A minibinder for a mycobacterial DUF732 protein

The target was a DUF732 domain-containing protein from Mycobacterium paragordonae, possibly a single domain of it.

Target sequence: MVAGSAYADPVENAPADGVDTSSPSYQLGYHQTFSDYEIVASRMRAEGFGLEDIEISGRVDAVCANEAQSVQSTPELTGPEFMRGCADAVESLVQAKIAS

Starting design, a helical minibinder of 94 residues: KKKKKKKKKKKLLRYLLLMELISKKNKLKIIINFLESRNPNKEDKKLITKAKKILRKIDKILTSPSDDEEEMKEVLEEFKIFHSEFERFLLKNQ

Modelled complex:
């Protein structure tokens, strides 16, 4: 997946609580998480594991805490918007049947 | 049937190792950014080089379709040694 098409669009439904899905924090959380777990899922599938073996939807908090460690620019980018972007990426991976 | 159980146990171990590699990749990126942002001197540059070397090994493992369990464990040990060195560096310089 090239960077131009690696952007599976975030879920359009923005929460009423004011999380801005167009923000740099949200976008970083979404795209970093999607890319990392697409790689893991691809490796597992190539090794003969099934979709059921690539389970991430039940551990979103752990997944997103791990992803938050990697923010390269500033710590301000690891707040609630990052976490929402990450959670939405997990949901997108599940909906796309890349992970479960 | 024994093959099925052994394969299932190997699946879980593989998944956990891949998740651990992702975690260490993320930590290495933070460490590199910290060191590069502080106008690195000679000692800082040695640490940056070590961190980037480990990061490149992790990236290769993550993208390579091979049976590489020992390589994964070896890279995680390299990270542990490097991280101890980095923590010592932080104490000495603060």

All structures here were computed, and so was every verdict on stronger, weaker or unchanged binding; nothing was measured.

The binder rested mainly on its first helix. Its Y15, L18, M19 and I22 covered a largely hydrophobic patch formed by the target's Y37, V40 and M44. On one side, binder K11 and R14 formed salt bridges with target D53 and E47 and leaned on target F49. On the other, binder K25 paired with target D36, while binder N26 and I30 reached target S70. The end of the second helix and the following loop gathered around target R43. Each variant was made from, and compared with, the best design so far, called the incumbent.

Variant 1. D67L replaced a binder loop aspartate that had no consistent contact with the target. Predicted binding was about the same, and the incumbent stayed. The leucine packed against target R43, but the backbone hydrogen bond from binder I61 to that arginine disappeared, so gain and loss may have cancelled.

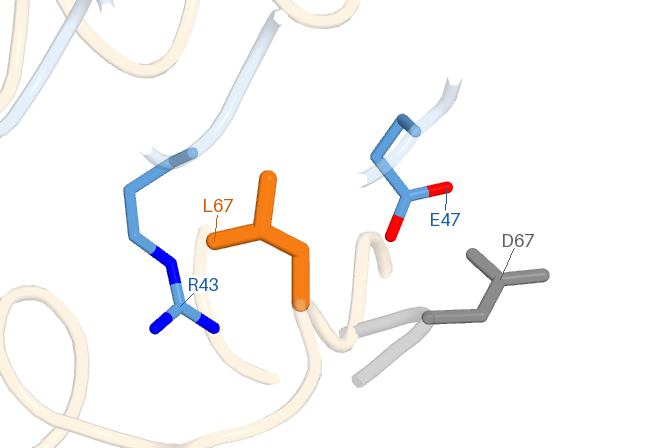
D67L near target R43 and E47, with the old side chain in gray, the new one in orange and target residues in blue. The close-ups each come from a single predicted structure, whose polar contacts are dashed; the text counts only contacts that most of the models share.

Variant 2. K10Y+K11R+L18A changed the first helix, where K10 had grazed target F49, K11 had touched target F49 and paired with D53, and L18 had lain on target V40 and M44. The calculation disfavored the combination, which was dropped. No reliable binding arrangement emerged. Shrinking L18 could have left a gap over the hydrophobic patch, but the replacements were not tested separately.

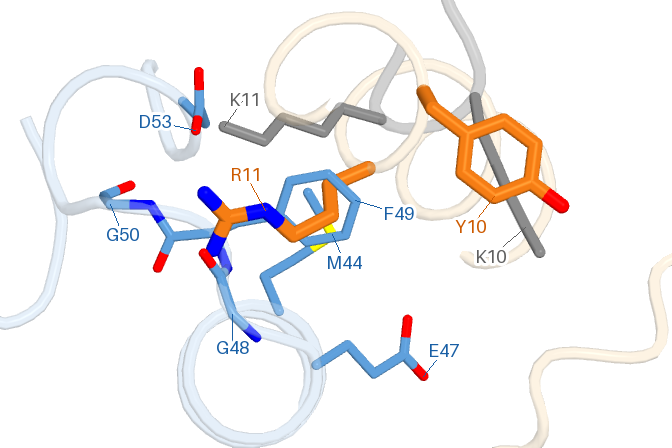
K11R and K10Y laid onto the earlier design's pose, near target E47, F49 and D53.

Variant 3. L62V shortened a leucine at the end of the second helix that had packed against target I39. The variant was predicted to bind worse and was set aside. The model could not place it with confidence. Valine has less reach and suits helices less well than leucine, and either might have mattered in this design.

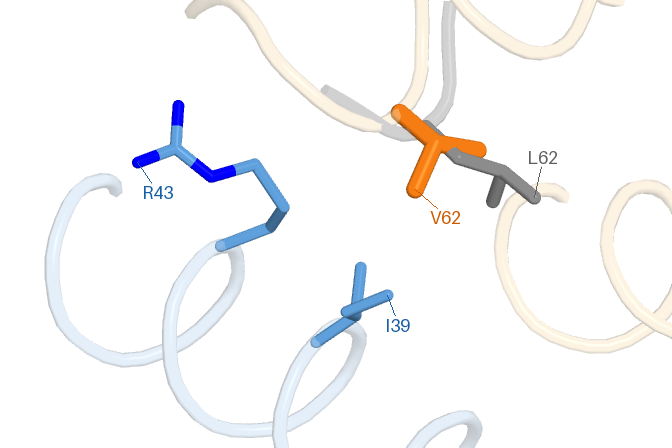
L62V beside target I39 and R43.

Variant 4. Y15R substituted arginine for a first-helix tyrosine that had rested on target M44. The calculation went against it, leaving the incumbent in place. Its position on the target was uncertain. A flexible, charged side chain was probably a poor substitute for a flat ring against methionine.

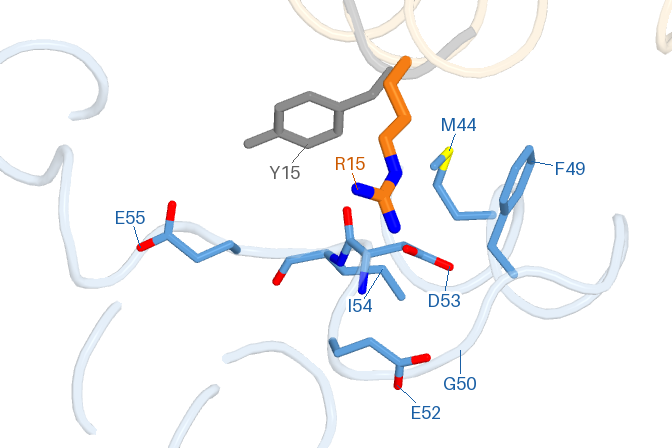
Y15R laid onto the earlier design's pose, with target M44, F49 and D53 among the residues drawn.

Variant 5. N41S altered a binder loop residue that made no steady contact with the target. The calculation had no real preference, so the asparagine remained. Serine made no lasting contact either, as might be expected of a small polar exchange away from the interface.

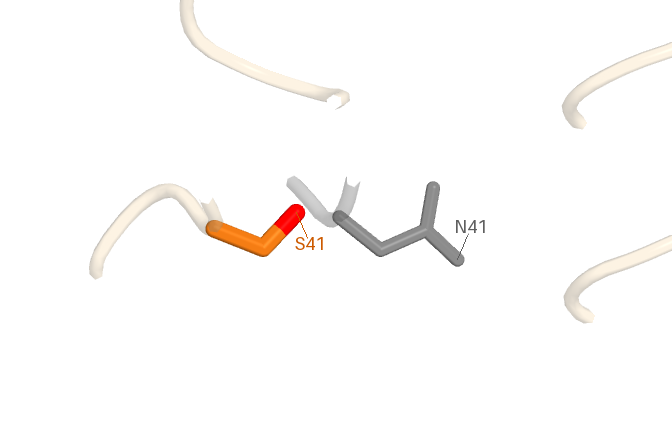
N41S, with no target residue close enough to be drawn.

Variant 6. S66D placed an acid in the loop after the second helix, where the serine had made a backbone hydrogen bond to target R43. Predicted binding hardly moved, and the replacement was not kept. That bond vanished, and the aspartate found no partner. Elsewhere, binder Y15 gained contact with target Y37 and binder N26 hydrogen-bonded to target D36, while binder R14 left target F49. These and other adjustments apparently balanced out.

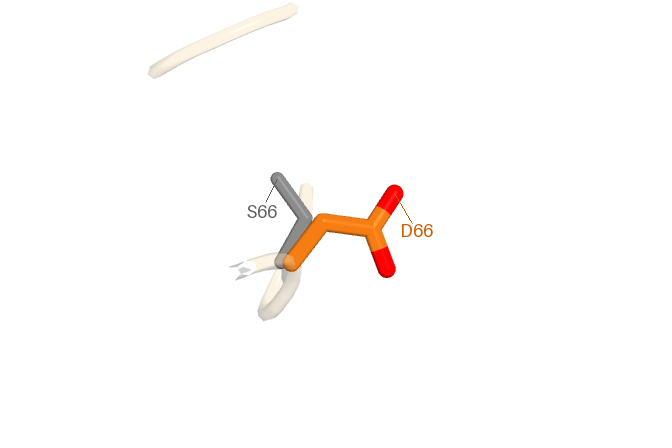
S66D, with no target residue near enough to show.

Variant 7. N26S trimmed a first-helix asparagine that had touched target S70. This variant was disfavored by the calculation and discarded. No dependable complex was obtained. Serine is also polar, but it may have been too short to reach this part of the target.

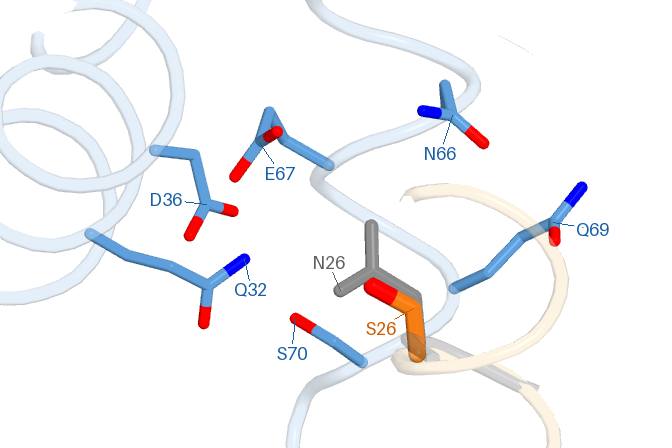
N26S laid onto the earlier design's pose, near target Q32, D36 and S70.

Variant 8. K25A took away the first-helix lysine that had formed a salt bridge with target D36. Binding was predicted to be worse, so the lysine stayed. The variant had no well-defined placement. Alanine cannot pair with an acid, which suggested that the starting design relied on this charge.

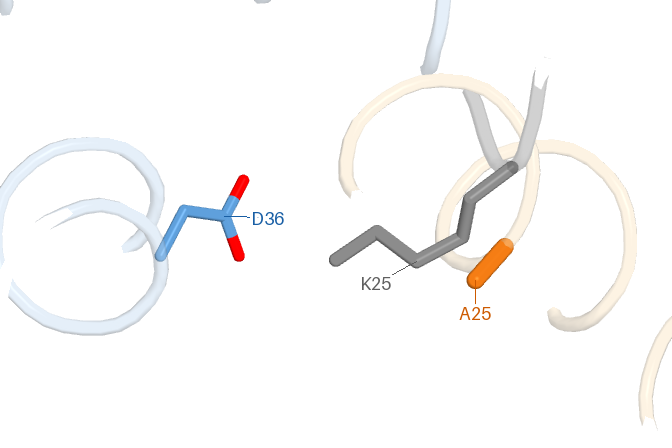
K25A opposite target D36.

Variant 9. M19L+S23I+L62V changed two first-helix residues and one in the second helix. M19 had packed against target Y37, S23 had only brushed target N66 and Q69, and L62 had touched target I39. The calculation strongly favored the combination, which became the incumbent. The binder shifted on the target: L19 covered both Y37 and V40, I23 packed against E67, and V62 made a backbone hydrogen bond to R43. Binder K8 took over the salt bridge to target D53, while binder K11 switched to target E47. Since L62V alone had been disfavored, better packing at 19 and 23 was the likelier source of the gain, though neither replacement was isolated.

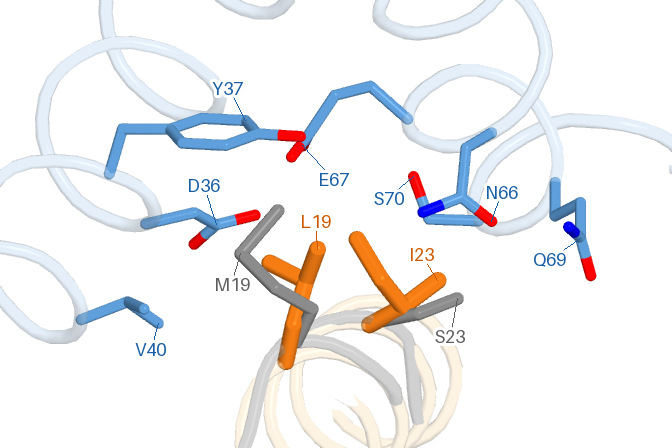
M19L and S23I, with the old binder laid onto the new pose, near target Y37, V40, N66 and E67.

Variant 10. Y15F removed the hydroxyl from a tyrosine that now hydrogen-bonded to the backbone of target R43 and packed against target R43, M44 and F49. The variant was predicted to bind far worse and was rejected. Phenylalanine lay instead on target Y37, V40 and M44, and binder K11 returned to target D53 as binder K8 lost its hold. The hydroxyl probably helped fix the ring in place, and with it the new alignment of the helix.

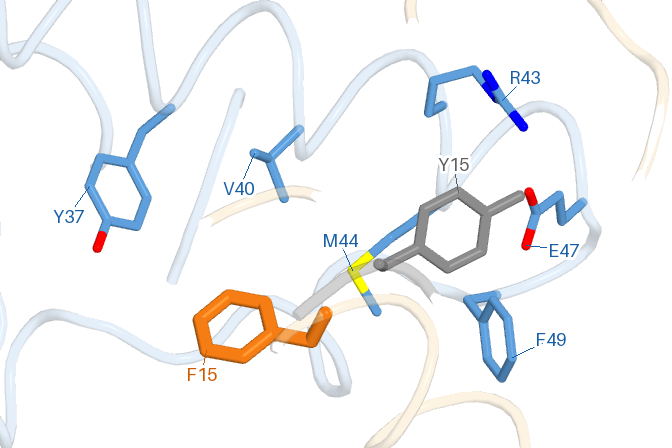
Y15F among target Y37, V40, R43, M44, E47 and F49.

Variant 11. K3M replaced a lysine in the binder's N-terminal tail that had no stable contact with the target. The calculation favored it, and it was carried forward. Methionine packed against target F49, plausibly because a flexible, nonpolar side chain covers an aromatic ring more readily than a charged one.

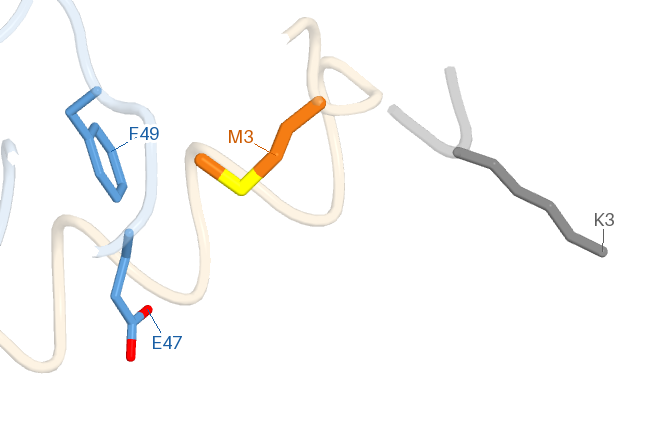
K3M, with the old binder laid onto the new pose, beside target E47 and F49.

Variant 12. I23V took one carbon from the first-helix isoleucine that had packed against target N66 and E67. Predicted binding fell sharply, and isoleucine was retained. Valine only skimmed these residues and their neighbors, while binder M3, L12 and Y15 all lost contact with target F49. Full reach at 23 therefore seemed to help seat the whole helix.

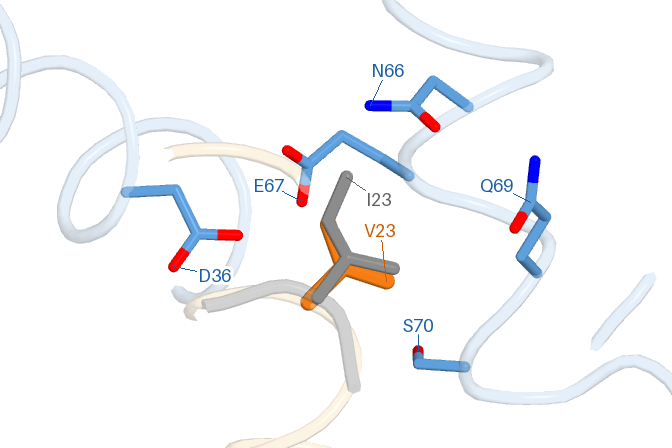
I23V near target D36, N66, E67, Q69 and S70.

Variant 13. L19A cut back the first-helix leucine lying on target Y37 and V40. It was heavily disfavored by the calculation, and the incumbent stood. The binder could no longer be placed reliably, probably because alanine left a hollow in the hydrophobic center of the interface.

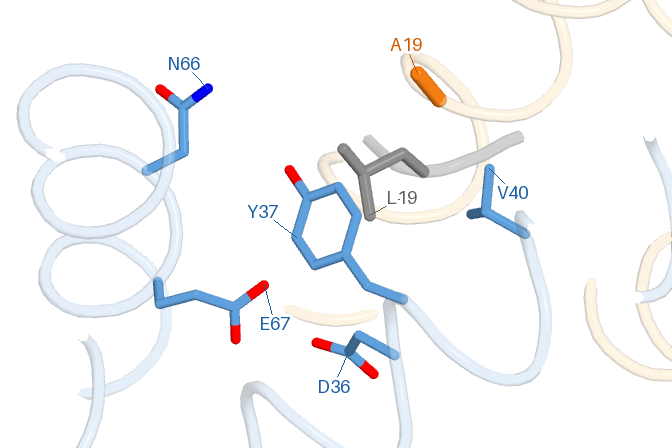
L19A facing target Y37 and V40, with D36, N66 and E67 nearby.

Variant 14. K11Y+L19Y+I23Y put three tyrosines on the first helix. K11 had paired with target E47 and touched F49, L19 had covered target Y37 and V40, and I23 had met target N66 and E67. The trio was predicted to bind much worse and was not adopted. No convincing complex formed. The rings may have crowded the sites at 19 and 23, and a salt bridge was forfeited at 11, but no single replacement could be blamed.

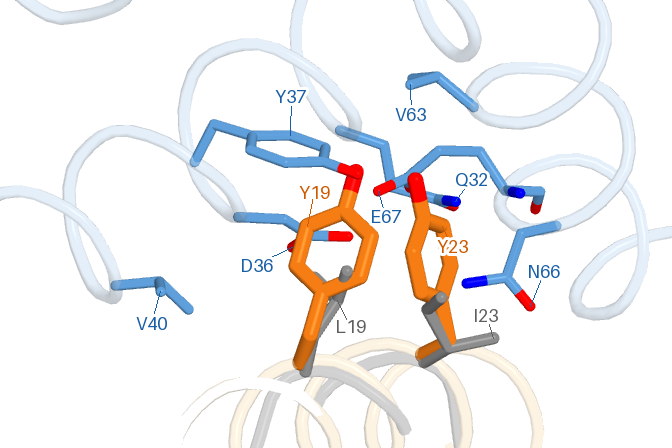
L19Y and I23Y laid onto the earlier design's pose, near target Y37, V40, N66 and E67.

Variant 15. D67L was tried again in the loop, where the aspartate now formed a salt bridge with target R43 but also sat close to the like-charged target E47. This time the calculation favored it, making it the incumbent. Leucine packed against target R43, while binder L18 lost its contact with that residue. Relief of repulsion, together with nonpolar contact along the arginine, probably outweighed the lost salt bridge. In the starting design there had been no such repulsion to relieve, which may explain the neutral result of variant 1.

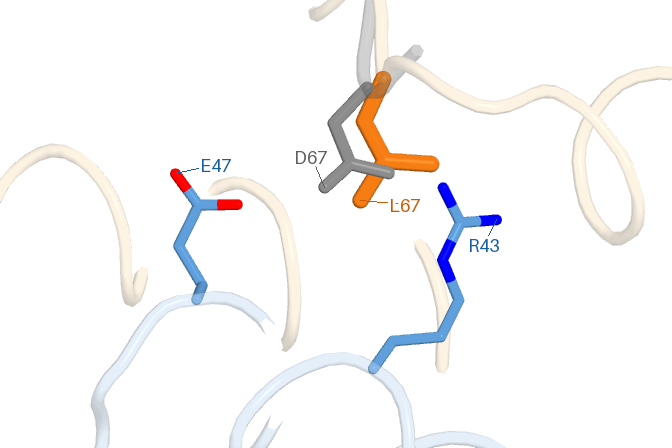
D67L beside target R43 and E47.

Variant 16. V62Y enlarged the second-helix residue whose backbone hydrogen-bonded to target R43. The prediction was for worse binding, so valine remained. Tyrosine kept the hydrogen bond and added packing against target I39. The contacts did not explain the decline.

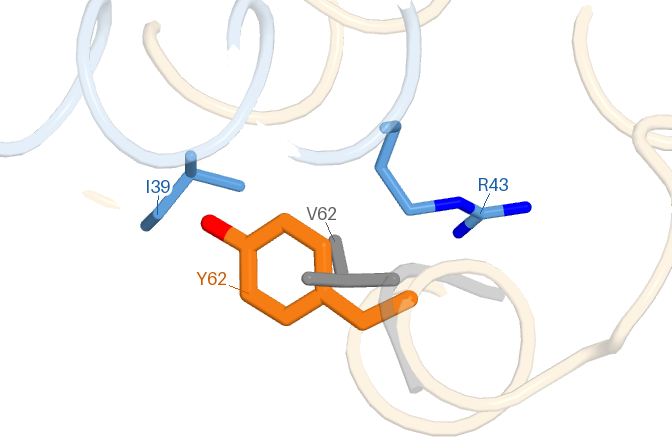
V62Y next to target I39 and R43.

Variant 17. K73L changed a third-helix lysine with no regular contact with the target. The calculation rated it about level with the incumbent, and it was not kept. Leucine also stayed clear of the target, and a new hydrogen bond between binder E20 and target N66 brought no evident benefit.

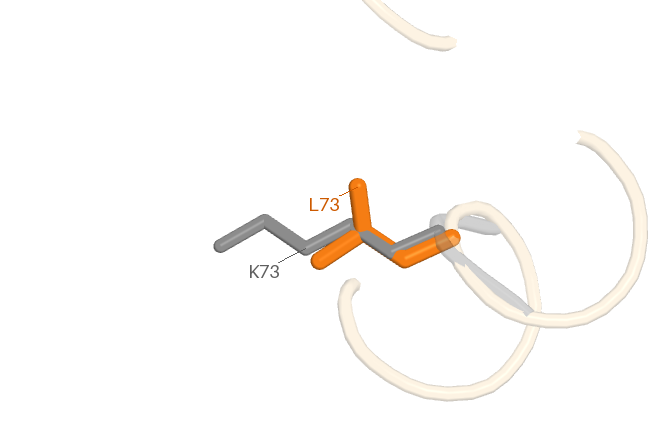
K73L, with no target residue within drawing distance.

The best design overall was variant 15, carrying K3M+M19L+S23I+L62V+D67L. It was predicted to bind far better than the start, and its interface was modelled with confidence.

Final design: KKMKKKKKKKKLLRYLLLLELIIKKNKLKIIINFLESRNPNKEDKKLITKAKKILRKIDKIVTSPSLDEEEMKEVLEEFKIFHSEFERFLLKNQ

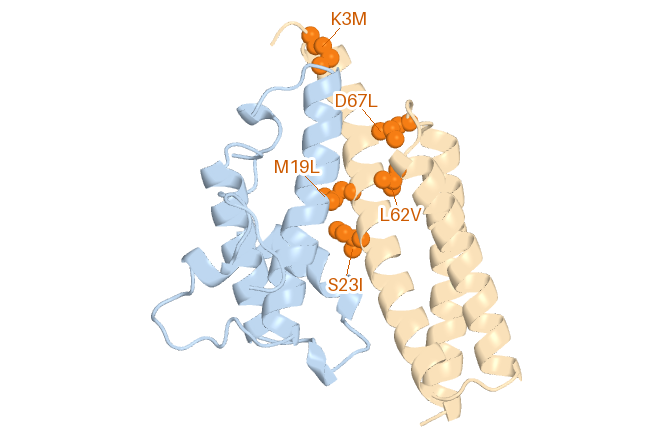
The whole final complex, with the target in pale blue, the binder in pale orange and the side chains that differ from the start as orange spheres.

Against this target, the predictions favored a helix with closely fitted side chains at its center: leucine at binder 19 over target Y37 and V40, isoleucine at 23 against target N66 and E67, and tyrosine at 15 among target R43, M44, E47 and F49. Binder L18 and I22 completed that face. The preference for tyrosine over phenylalanine was strong, although its hydrogen bond did not persist in the final model.

At the edges, the favored design offered lysine at 8 to target D53, K11 and L12 to target F49, and asparagine at 26 to target D36, with K24 and K27 hydrogen-bonding to target Q69 and Q72. Methionine at 3 and lysine at 25 were also preferred, though neither kept a steady contact in the final model. Target R43 was held by backbone hydrogen bonds from binder 62 and 64 and by leucine at 67.

The predictions argued against shortening binder 19, 23, 25 or 26, putting arginine or phenylalanine at 15, placing tyrosine at 62 or at 11, 19 and 23 together, and leaving an acid at 67 once it lay close to target E47.